Q: The target is the STAS domain of osmosensory protein A from Mycobacterium tuberculosis.

Target sequence: AQIRAYLHHLATVVTIRGEIDAANVEQISEHVRRFSLGTNPMVLDLSELSHFSGAGISLLCILDEDCRAAGVQWALVASPAVVEQLGGRCDQGEHESMFPMARSVHKALHDL

Starting antibody Fv, numbered sequentially along each chain: VH: EVTLKESGPALVKPTQTLTLTCTFSGFSLSTNYEIVGWIRQPPGKALEWLANINWNGNKYYNPSLKNRLTISKDTSKNQVVLTMTNMDPVDTATYYCARTLPFSIDVWGQGTMVTVSS VL: DIQMTQSPSSLSASVGDRVTITCLASEDIGLLLAWYQQKPGKAPKLLIYAAFALASGVPSRFSGSGSGTDYTLTISSLQPEDFATYYCQQKKRHTMTFGGGTKVEIK

This is the structural model for those sequences.
Amino acid sequence: AQIRAYLHHLATVVTIRGEIDAANVEQISEHVRRFSLGTNPMVLDLSELSHFSGAGISLLCILDEDCRAAGVQWALVASPAVVEQLGGRCDQGEHESMFPMARSVHKALHDL
Amino acid sequence: EVTLKESGPALVKPTQTLTLTCTFSGFSLSTNYEIVGWIRQPPGKALEWLANINWNGNKYYNPSLKNRLTISKDTSKNQVVLTMTNMDPVDTATYYCARTLPFSIDVWGQGTMVTVSS
Amino acid sequence: DIQMTQSPSSLSASVGDRVTITCLASEDIGLLLAWYQQKPGKAPKLLIYAAFALASGVPSRFSGSGSGTDYTLTISSLQPEDFATYYCQQKKRHTMTFGGGTKVEIK
Repeated sequence: AQIRAYLHHLATVVTIRGEIDAANVEQISEHVRRFSLGTNPMVLDLSELSHFSGAGISLLCILDEDCRAAGVQWALVASPAVVEQLGGRCDQGEHESMFPMARSVHKALHDL
Repeated sequence: EVTLKESGPALVKPTQTLTLTCTFSGFSLSTNYEIVGWIRQPPGKALEWLANINWNGNKYYNPSLKNRLTISKDTSKNQVVLTMTNMDPVDTATYYCARTLPFSIDVWGQGTMVTVSS
Repeated sequence: DIQMTQSPSSLSASVGDRVTITCLASEDIGLLLAWYQQKPGKAPKLLIYAAFALASGVPSRFSGSGSGTDYTLTISSLQPEDFATYYCQQKKRHTMTFGGGTKVEIK
């Protein structure tokens, strides 16, 4: 996976490309945590992932806890692969976003 | 600092309805993605999850107990209320209120012991 | 619903020992597993979430590992304050289930 981070309007945007699965999610989480230093709001951009297994949800849990502990807001920009994995965690006929989501990085930055 | 405190009767007779109140501080259930839940523990036994209520008002119950449980919130008072009907001596336990993350429980109340006996 | 089988149910160990506790899920839970420590008369305390992530303030001698259905909590060098009961917990869907617990006694 390729991980890039940049600052835009006082928010940290972390973009991940490639694959997230059980084999790499722990290392990816360590890298993402290093990029999310300080008190800036965060956008995790997963819109360009080619693969996201159910194990990738652990990254979202870790980022969510880091943001709660720091008292900062964050948003997830999901690809169809990520949405599919999150949707598989809901009971039939009930849909609930478990994490703060946005349609795009642009929308996430506006709402933060 | 996030804190939660359980209140309610220490003794309930069989068949009665138990009402427990969780009063919390350091966060609000009007804030996105906050979740409060209830867990119980019979003396010397394992933990058992009962119910969650989310910031958006969605409620989730332990399937084996769902017909006996009702959870609600009063966001203005920072309170969550659990009601459990038709209490039985096997329901004797310490009842915990907690703030939960989507997949784990990060802050627990001190717990309140509820004894069910005649 | 997802069953959690925790082993052993109890163990005794000496200070400095490496202790391993296992938790087996009845289906793949995708690292959505937490570990808790509970001392007598106290509420549980979160140790590990997301199978491997240390909760704030938890000593580094605690670690979590595993994937799929098999998960492990390890205490690398047991300390006297680690006498407690440990529980695993999953929440793959909307319901949470806990393991039966492991009581760790210090010799």

A: All structures and changes in binding described here are predicted, not measured.

Q: What does light Leu31His + light Tyr49Asn do?

A: It ranks worse than the start, which remains the current lead. Light Leu31 in CDR-L1 rests against target Ala55 and Ser58, while light Tyr49 in the framework meets target Ile62 and Glu65. Polar replacements may cover these helical residues less well, but the variant cannot be placed reliably on the target, so its contacts are unknown.

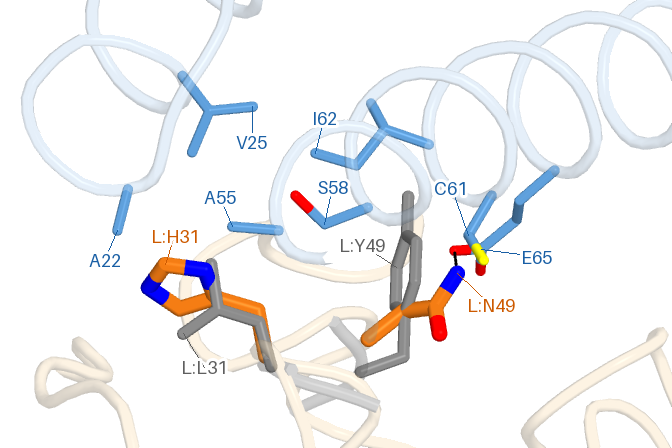
Light Leu31His + light Tyr49Asn near target Ala55, Ser58, Ile62 and Glu65, with old side chains gray, new ones orange and target residues blue. Here and below, any dashes link polar atoms that lie close in one sampled model; some don't hold up in repeat predictions, and the text doesn't count them.

Q: How about heavy Pro102Phe + light Gly30Trp?

A: That is a large predicted loss. Heavy Pro102 in CDR-H3 lies against target Phe99, and light Gly30 in CDR-L1 grazes target Gly54 and Ala55. Replacing the rigid proline could reshape its loop, though no dependable complex emerges and either substitution could be responsible.

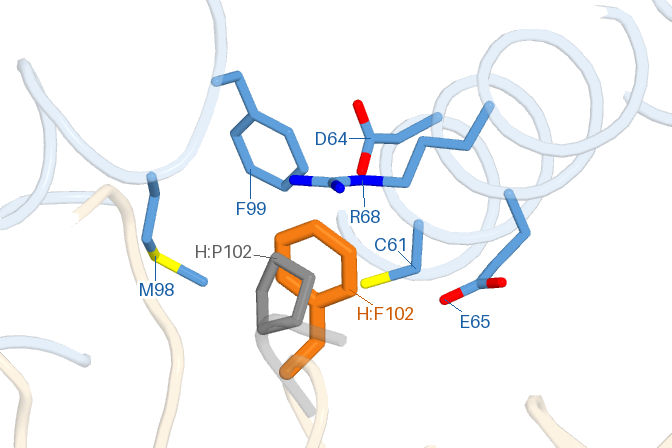
Heavy Pro102Phe with target Cys61, Met98 and Phe99.

Q: And heavy Tyr33Trp + heavy Trp55Gly?

A: This variant ranks far worse. Heavy Tyr33 in CDR-H1 lies across target Met98, Phe99 and Pro100, and its backbone hydrogen-bonds to target Arg68. Heavy Trp55 in CDR-H2 only brushes target Glu96 and Ser97. The larger ring might fit poorly, or glycine might loosen CDR-H2; the new structure is too uncertain to say.

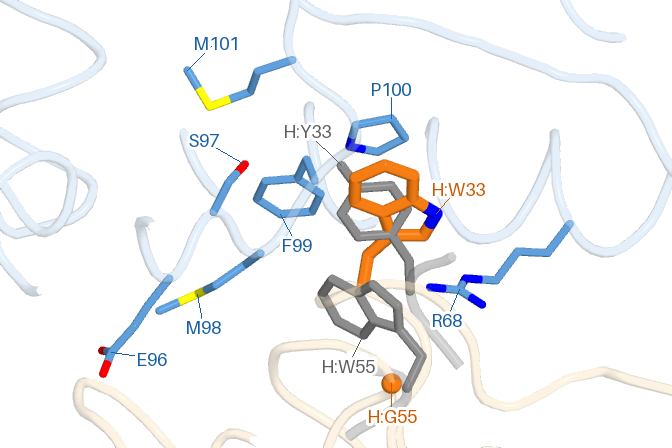
Heavy Tyr33Trp + heavy Trp55Gly beside target Arg68 and the stretch from Glu96 to Met101.

Q: What happens with heavy Pro102Tyr + heavy Phe103Glu?

A: It is predicted to be severely damaging. Heavy Phe103 in CDR-H3 occupies a hydrophobic patch formed by target Ile57, Cys61, Met98 and Phe99. Burying a carboxylate there would probably be costly, although the neighbouring proline changes too and the variant's placement is unresolved.

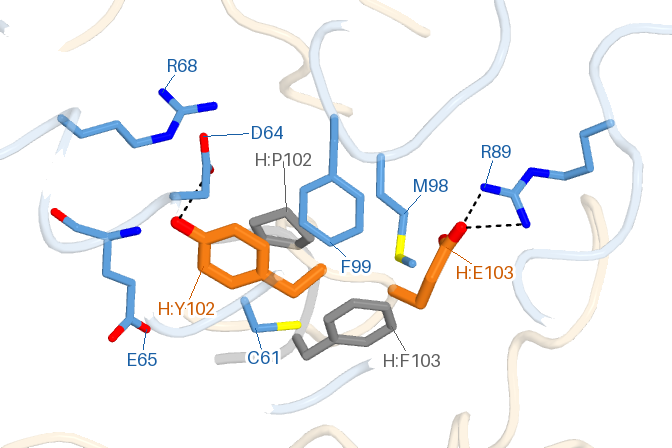
Heavy Pro102Tyr + heavy Phe103Glu among target Cys61, Met98 and Phe99.

Q: How does heavy Glu34Tyr + light Gly30Val fare?

A: It ranks about the same and is not kept. In CDR-H1, heavy Tyr34 trades the glutamate's salt bridge with target Arg68 for a hydrogen bond and close contact. Light Val30 sits more fully against target Gly54. Heavy Tyr33 gains hydrogen bonds to target Asp64 and Arg68, while heavy Asn54 and Tyr60 lose theirs to target Glu96, so the changes may cancel.

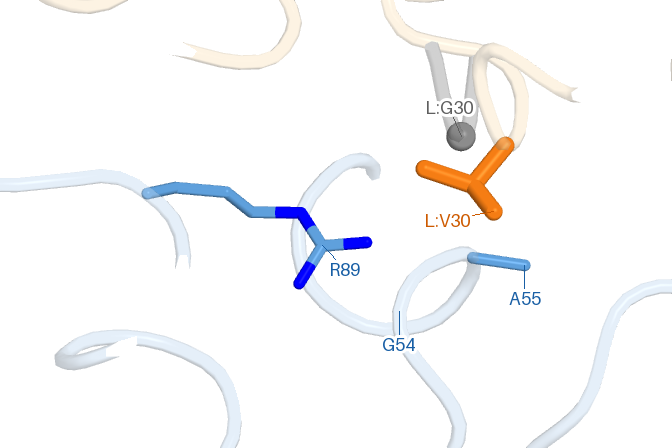
Light Gly30Val with target Gly54, Ala55 and Arg89.

Q: What about heavy Tyr33Ser + heavy Tyr60Arg?

A: The result is a predicted loss. Serine is probably too small to cover target Met98 through Pro100 as tyrosine does. Heavy Tyr60 in CDR-H2 hydrogen-bonds to target Glu96; arginine could in principle pair with that acid, but there is no reliable structure to show it.

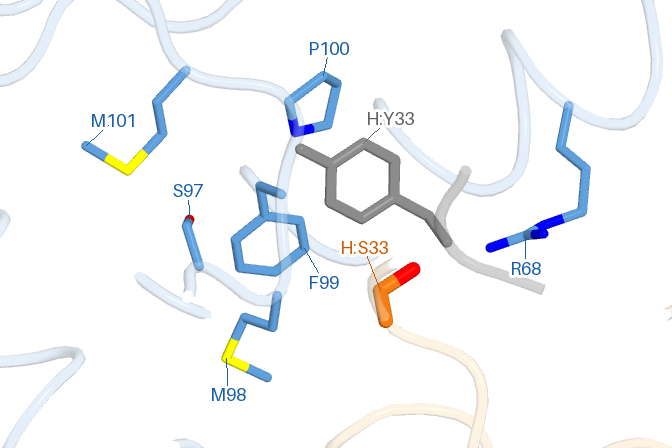
Heavy Tyr33Ser near target Arg68, Met98, Phe99 and Pro100.

Q: And heavy Pro102Trp + light Phe52His?

A: It ranks far worse. Light Phe52 in CDR-L2 contacts target Glu26 and Ile62, and where the replacements sit is unclear. Every aromatic tried at heavy 102 accompanies a large predicted loss, suggesting that the site beside target Phe99 suits compact proline, though each comes with another substitution.

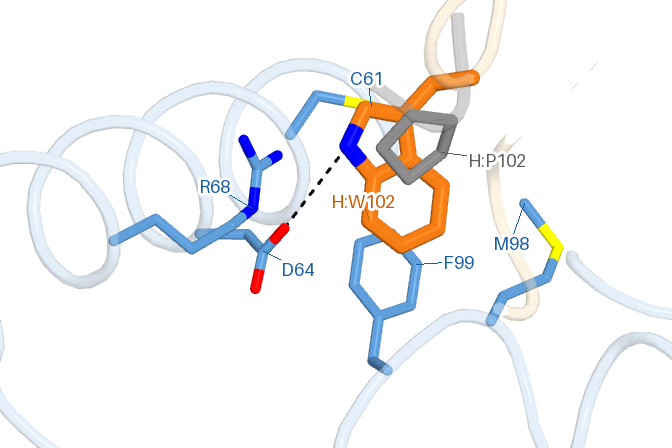
Heavy Pro102Trp with target Asp64, Arg68, Met98 and Phe99.

Q: What does light Gly30Leu do alone?

A: It is predicted to be damaging. Leucine seems less suitable than glycine beside target Gly54 and Ala55, but without a trustworthy complex the contacts do not explain why.

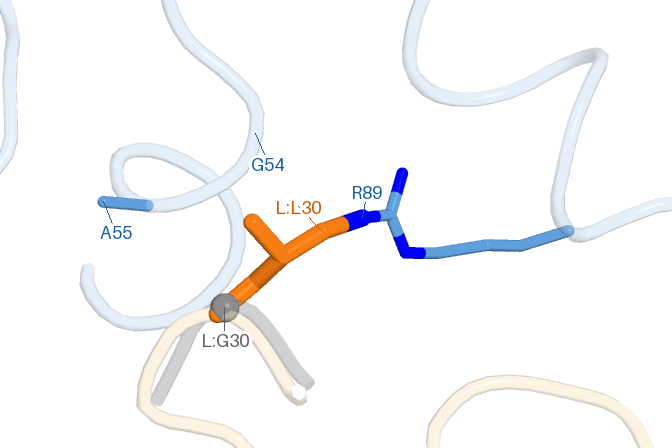
Light Gly30Leu beside target Gly54, Ala55 and Arg89.

Q: How about light Leu31Tyr + light His94Gln?

A: A large predicted loss follows, so the start is still the current lead. Light His94 in CDR-L3 lies against target loop residues Cys90 and Asp91, hydrogen-bonding to the latter's backbone. The new arrangement is uncertain. Both variants that replace light Leu31 rank worse, hinting that leucine suits target Ala55 and Ser58, but neither isolates it.

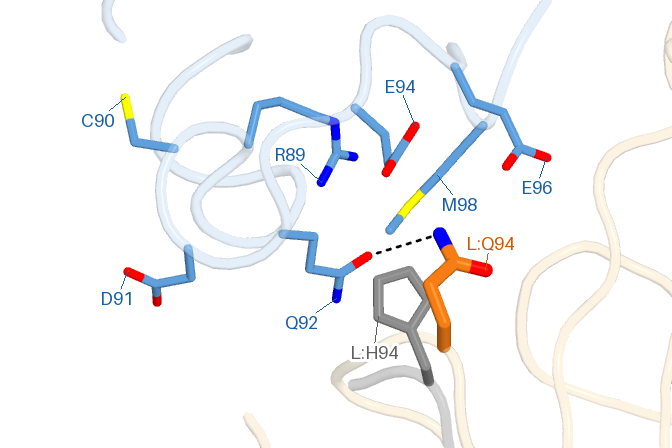
Light His94Gln near target Arg89, Cys90 and Asp91.

Q: What about light Gly30Asp + light Ala55Arg?

A: This is a large predicted gain, and the variant becomes the current lead. Light Asp30 settles against target Gly54 and forms a salt bridge with target Arg89. In CDR-L2, where alanine has no steady contact, light Arg55 reaches target Glu65 for another salt bridge. Light Phe52 also picks up target Val25. Complementary charge plausibly helps, though the credit cannot be divided.

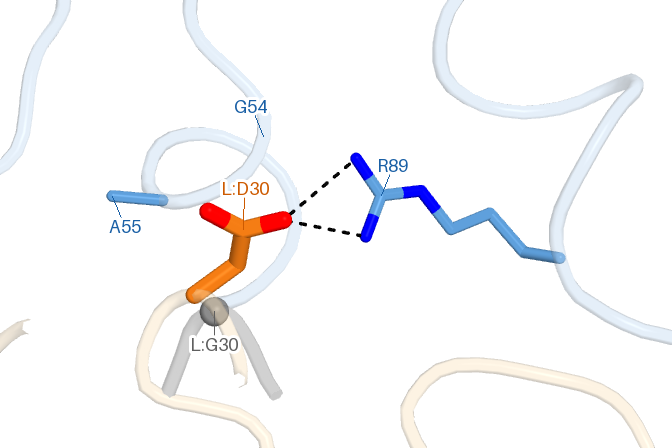
Light Gly30Asp with target Gly54, Ala55 and Arg89.

Q: From there, what does light Arg55Tyr + light His94Met do?

A: It ranks better, and both substitutions carry forward. Light Tyr55 gives up the salt bridge but lies against target Glu65. Light Met94 keeps the histidine's contacts with target Cys90 and Asp91, and heavy Tyr60 gains contact with target Glu94. A closer fit may outweigh the lost charge pair, but either substitution could supply the predicted gain.

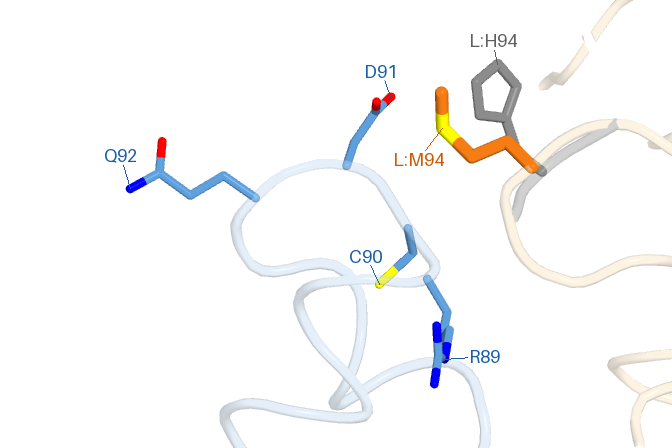
Light His94Met beside the target stretch from Arg89 to Gln92.

Q: And light Lys92His?

A: That is predicted to be advantageous and joins the current lead. The CDR-L3 lysine holds a positive charge close to target Arg89, whereas histidine, usually neutral, hydrogen-bonds to it. Light Leu32 now meets that arginine too, and light Arg93 hydrogen-bonds to the backbone of target Arg89 and Cys90, although light Phe52 leaves target Ser58. Relief of repulsion probably lets CDR-L3 settle closer.

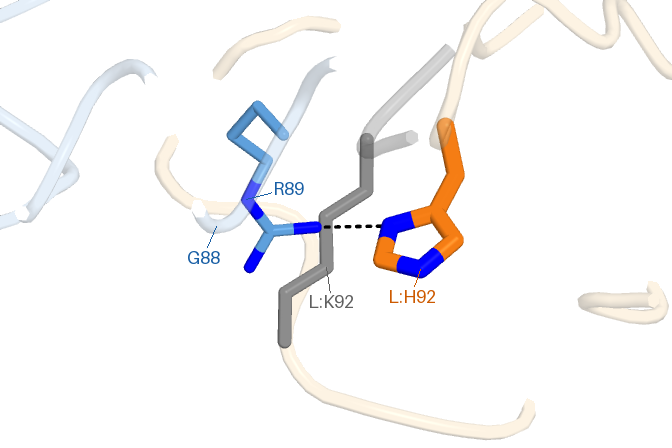
Light Lys92His with target Gly88 and Arg89.

Q: How does heavy Arg99Gln compare?

A: The ranking is essentially unchanged, so arginine stays. This CDR-H3 residue sits near the like charge of target Arg68, which glutamine only skims. Any relief may be offset elsewhere: some contacts appear, but light Leu32 loses its contact with target Arg89, and light His92 its hydrogen bond.

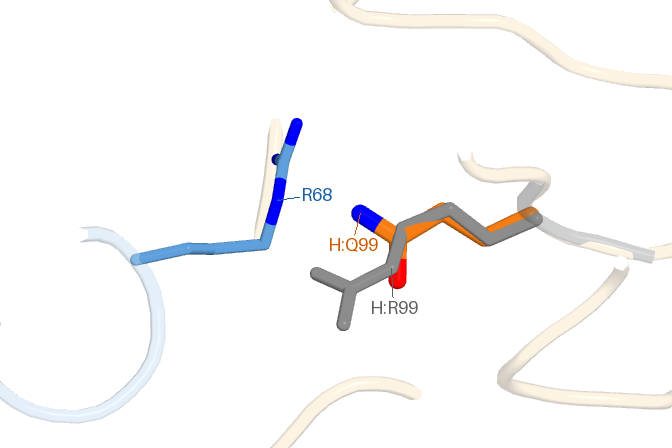
Heavy Arg99Gln beside target Arg68.

Q: What about heavy Tyr60Asn?

A: It is predicted to be tolerated, with no gain, and is not kept. In the current lead, the tyrosine touches and hydrogen-bonds to target Glu94; the shorter asparagine scarcely reaches target Asp91 and Glu94. Heavy Asn58 and light Met94 come to rest against that glutamate, perhaps compensating.

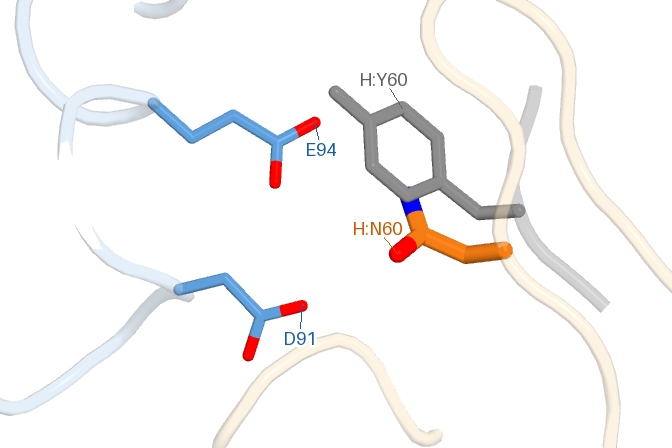
Heavy Tyr60Asn with target Asp91 and Glu94.

Q: And light Ile29Glu?

A: It ranks slightly worse, so the current lead stands. The CDR-L1 isoleucine grazes target Arg89, and glutamate hydrogen-bonds to it through its own backbone without forming a salt bridge. Nearby contacts are gained, but light Asp30 slips off target Gly54 and heavy Phe103 off target Phe99, which may account for the small predicted loss.

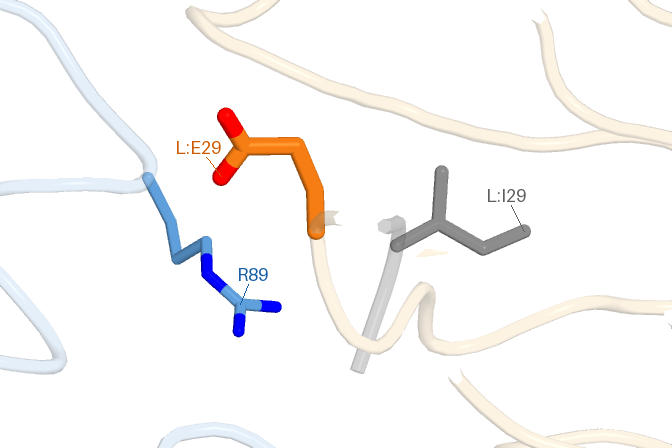
Light Ile29Glu near target Arg89.

Q: What does heavy Asp106Gly + light Met94Gly do?

A: It brings a predicted gain and becomes the current lead. Heavy Asp106 in CDR-H3 lies near target Glu65, and glycine removes that like charge without making a steady contact. Light Gly94 exchanges the methionine's contact with target Cys90 for a backbone hydrogen bond to target Glu94. Heavy Asn54 gains a hydrogen bond to target Ser97, while heavy Asn58 and Tyr60 lose theirs to target Glu94. Less repulsion, a more adaptable CDR-L3, or both could be responsible.

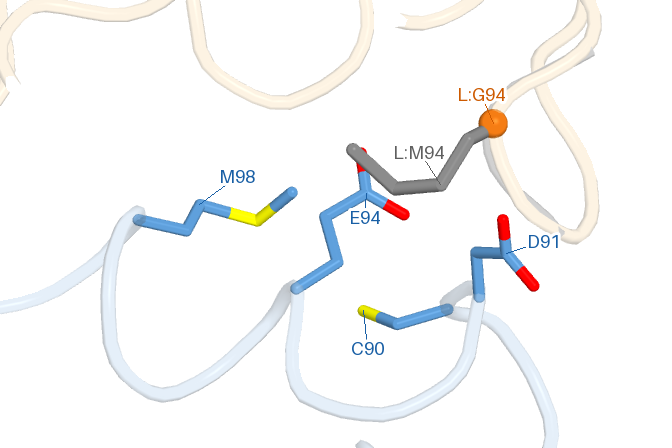
Light Met94Gly with target Cys90, Asp91, Glu94 and Met98.

Q: How about heavy Trp55Gln + light Phe52Lys?

A: It ranks level with the current lead and is set aside. Heavy Trp55 now lies against target Ser97 and hydrogen-bonds to its backbone, whereas glutamine makes only glancing contact. Light Lys52 replaces the ring's contacts with target Val25, Glu26, Ser29 and Ile62 by a salt bridge to that Glu26, which may balance the lost surface.

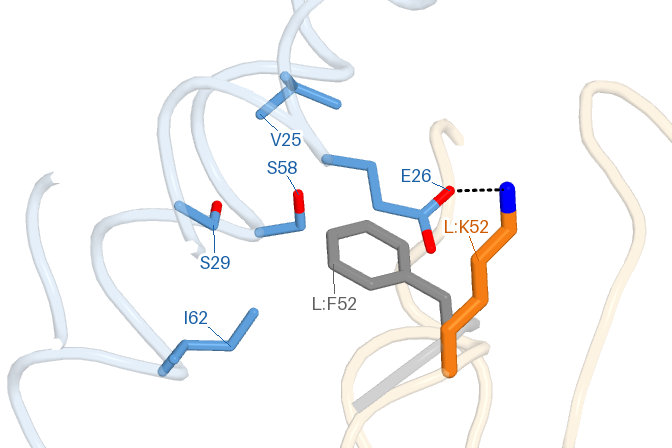
Light Phe52Lys among target Val25, Glu26, Ser29 and Ile62.

Q: And light Asp30Tyr + light Arg93Gly?

A: The pair is predicted to be neutral and is not carried forward. Light Tyr30 loses the salt bridge yet still touches target Gly54 and Arg89, so an acid seems not to be essential there, nor a large side chain excluded. In CDR-L3, light Gly93 loses contact with target Cys90 but keeps the backbone-to-backbone hydrogen bond with target Arg89, which needs no side chain.

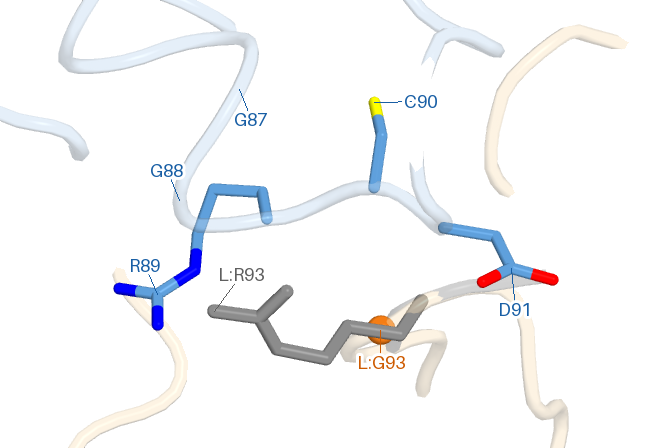
Light Arg93Gly beside the target stretch from Gly87 to Asp91.

Q: What happens with light Phe52Lys + light Tyr55Lys?

A: There is no appreciable predicted change, and the current lead stays. Light Lys52 forms a salt bridge with target Glu26, and light Lys55 with target Glu65, while heavy Tyr33 regains its backbone hydrogen bond to target Arg68. Together, these appear to be worth about as much as the aromatic contacts they replace.

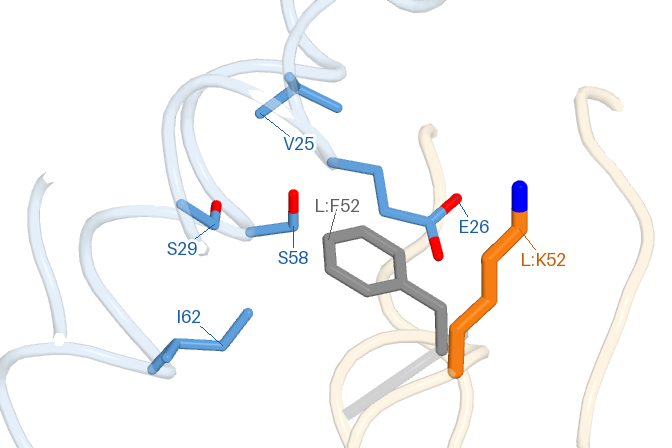
Light Phe52Lys with target Glu26, Ser29, Ser58 and Ile62.

Q: Which design ranks best overall?

A: The one carrying heavy Asp106Gly + light Gly30Asp + light Ala55Tyr + light Lys92His + light His94Gly. It ranks far better than the start, and its interface is predicted with confidence.

Its sequence: VH: EVTLKESGPALVKPTQTLTLTCTFSGFSLSTNYEIVGWIRQPPGKALEWLANINWNGNKYYNPSLKNRLTISKDTSKNQVVLTMTNMDPVDTATYYCARTLPFSIGVWGQGTMVTVSS VL: DIQMTQSPSSLSASVGDRVTITCLASEDIDLLLAWYQQKPGKAPKLLIYAAFALYSGVPSRFSGSGSGTDYTLTISSLQPEDFATYYCQQKHRGTMTFGGGTKVEIK

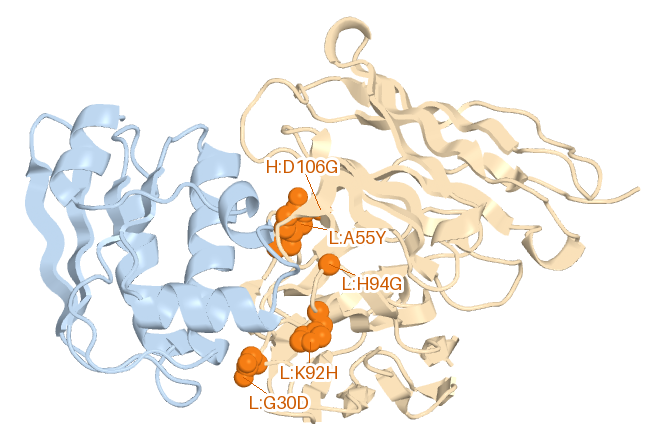
The whole final complex, with the target pale blue, the binder pale orange and side chains that differ from the start as orange spheres.

Q: What does this target want from a binder?

A: The predictions favor a hydrophobic centre: heavy Phe103 against target Ile57, Cys61, Met98 and Phe99, compact heavy Pro102 beside it, and aromatic heavy Tyr33 over target Met98 through Pro100. Light Leu31, Leu32 and Tyr49 cover the target helix from Ala55 to Glu65, and heavy Glu34 pairs with target Arg68. Support for these comes from modelled contacts and paired substitutions, so their individual weights are uncertain.

Around target Arg89, the predictions favor histidine over lysine at light 92, the only predicted gain isolated to one substitution. They also favor aspartate at light 30, with tyrosine tolerated alongside light Gly93, and backbone hydrogen bonds from light 93 to target Arg89 and from light Gly94 to target Glu94. Near target Glu65, they favor glycine over an acid at heavy 106 and a side chain long enough to reach from light 55, though both changes come in pairs. Light 52 and 55 accept aromatic rings or lysines.

They argue against aromatics at heavy 102, charge at heavy 103, leucine at light 30, and replacing heavy Tyr33 or light Leu31. Charge alone is an incomplete guide, since neither heavy Arg99Gln nor light Ile29Glu gives a predicted gain.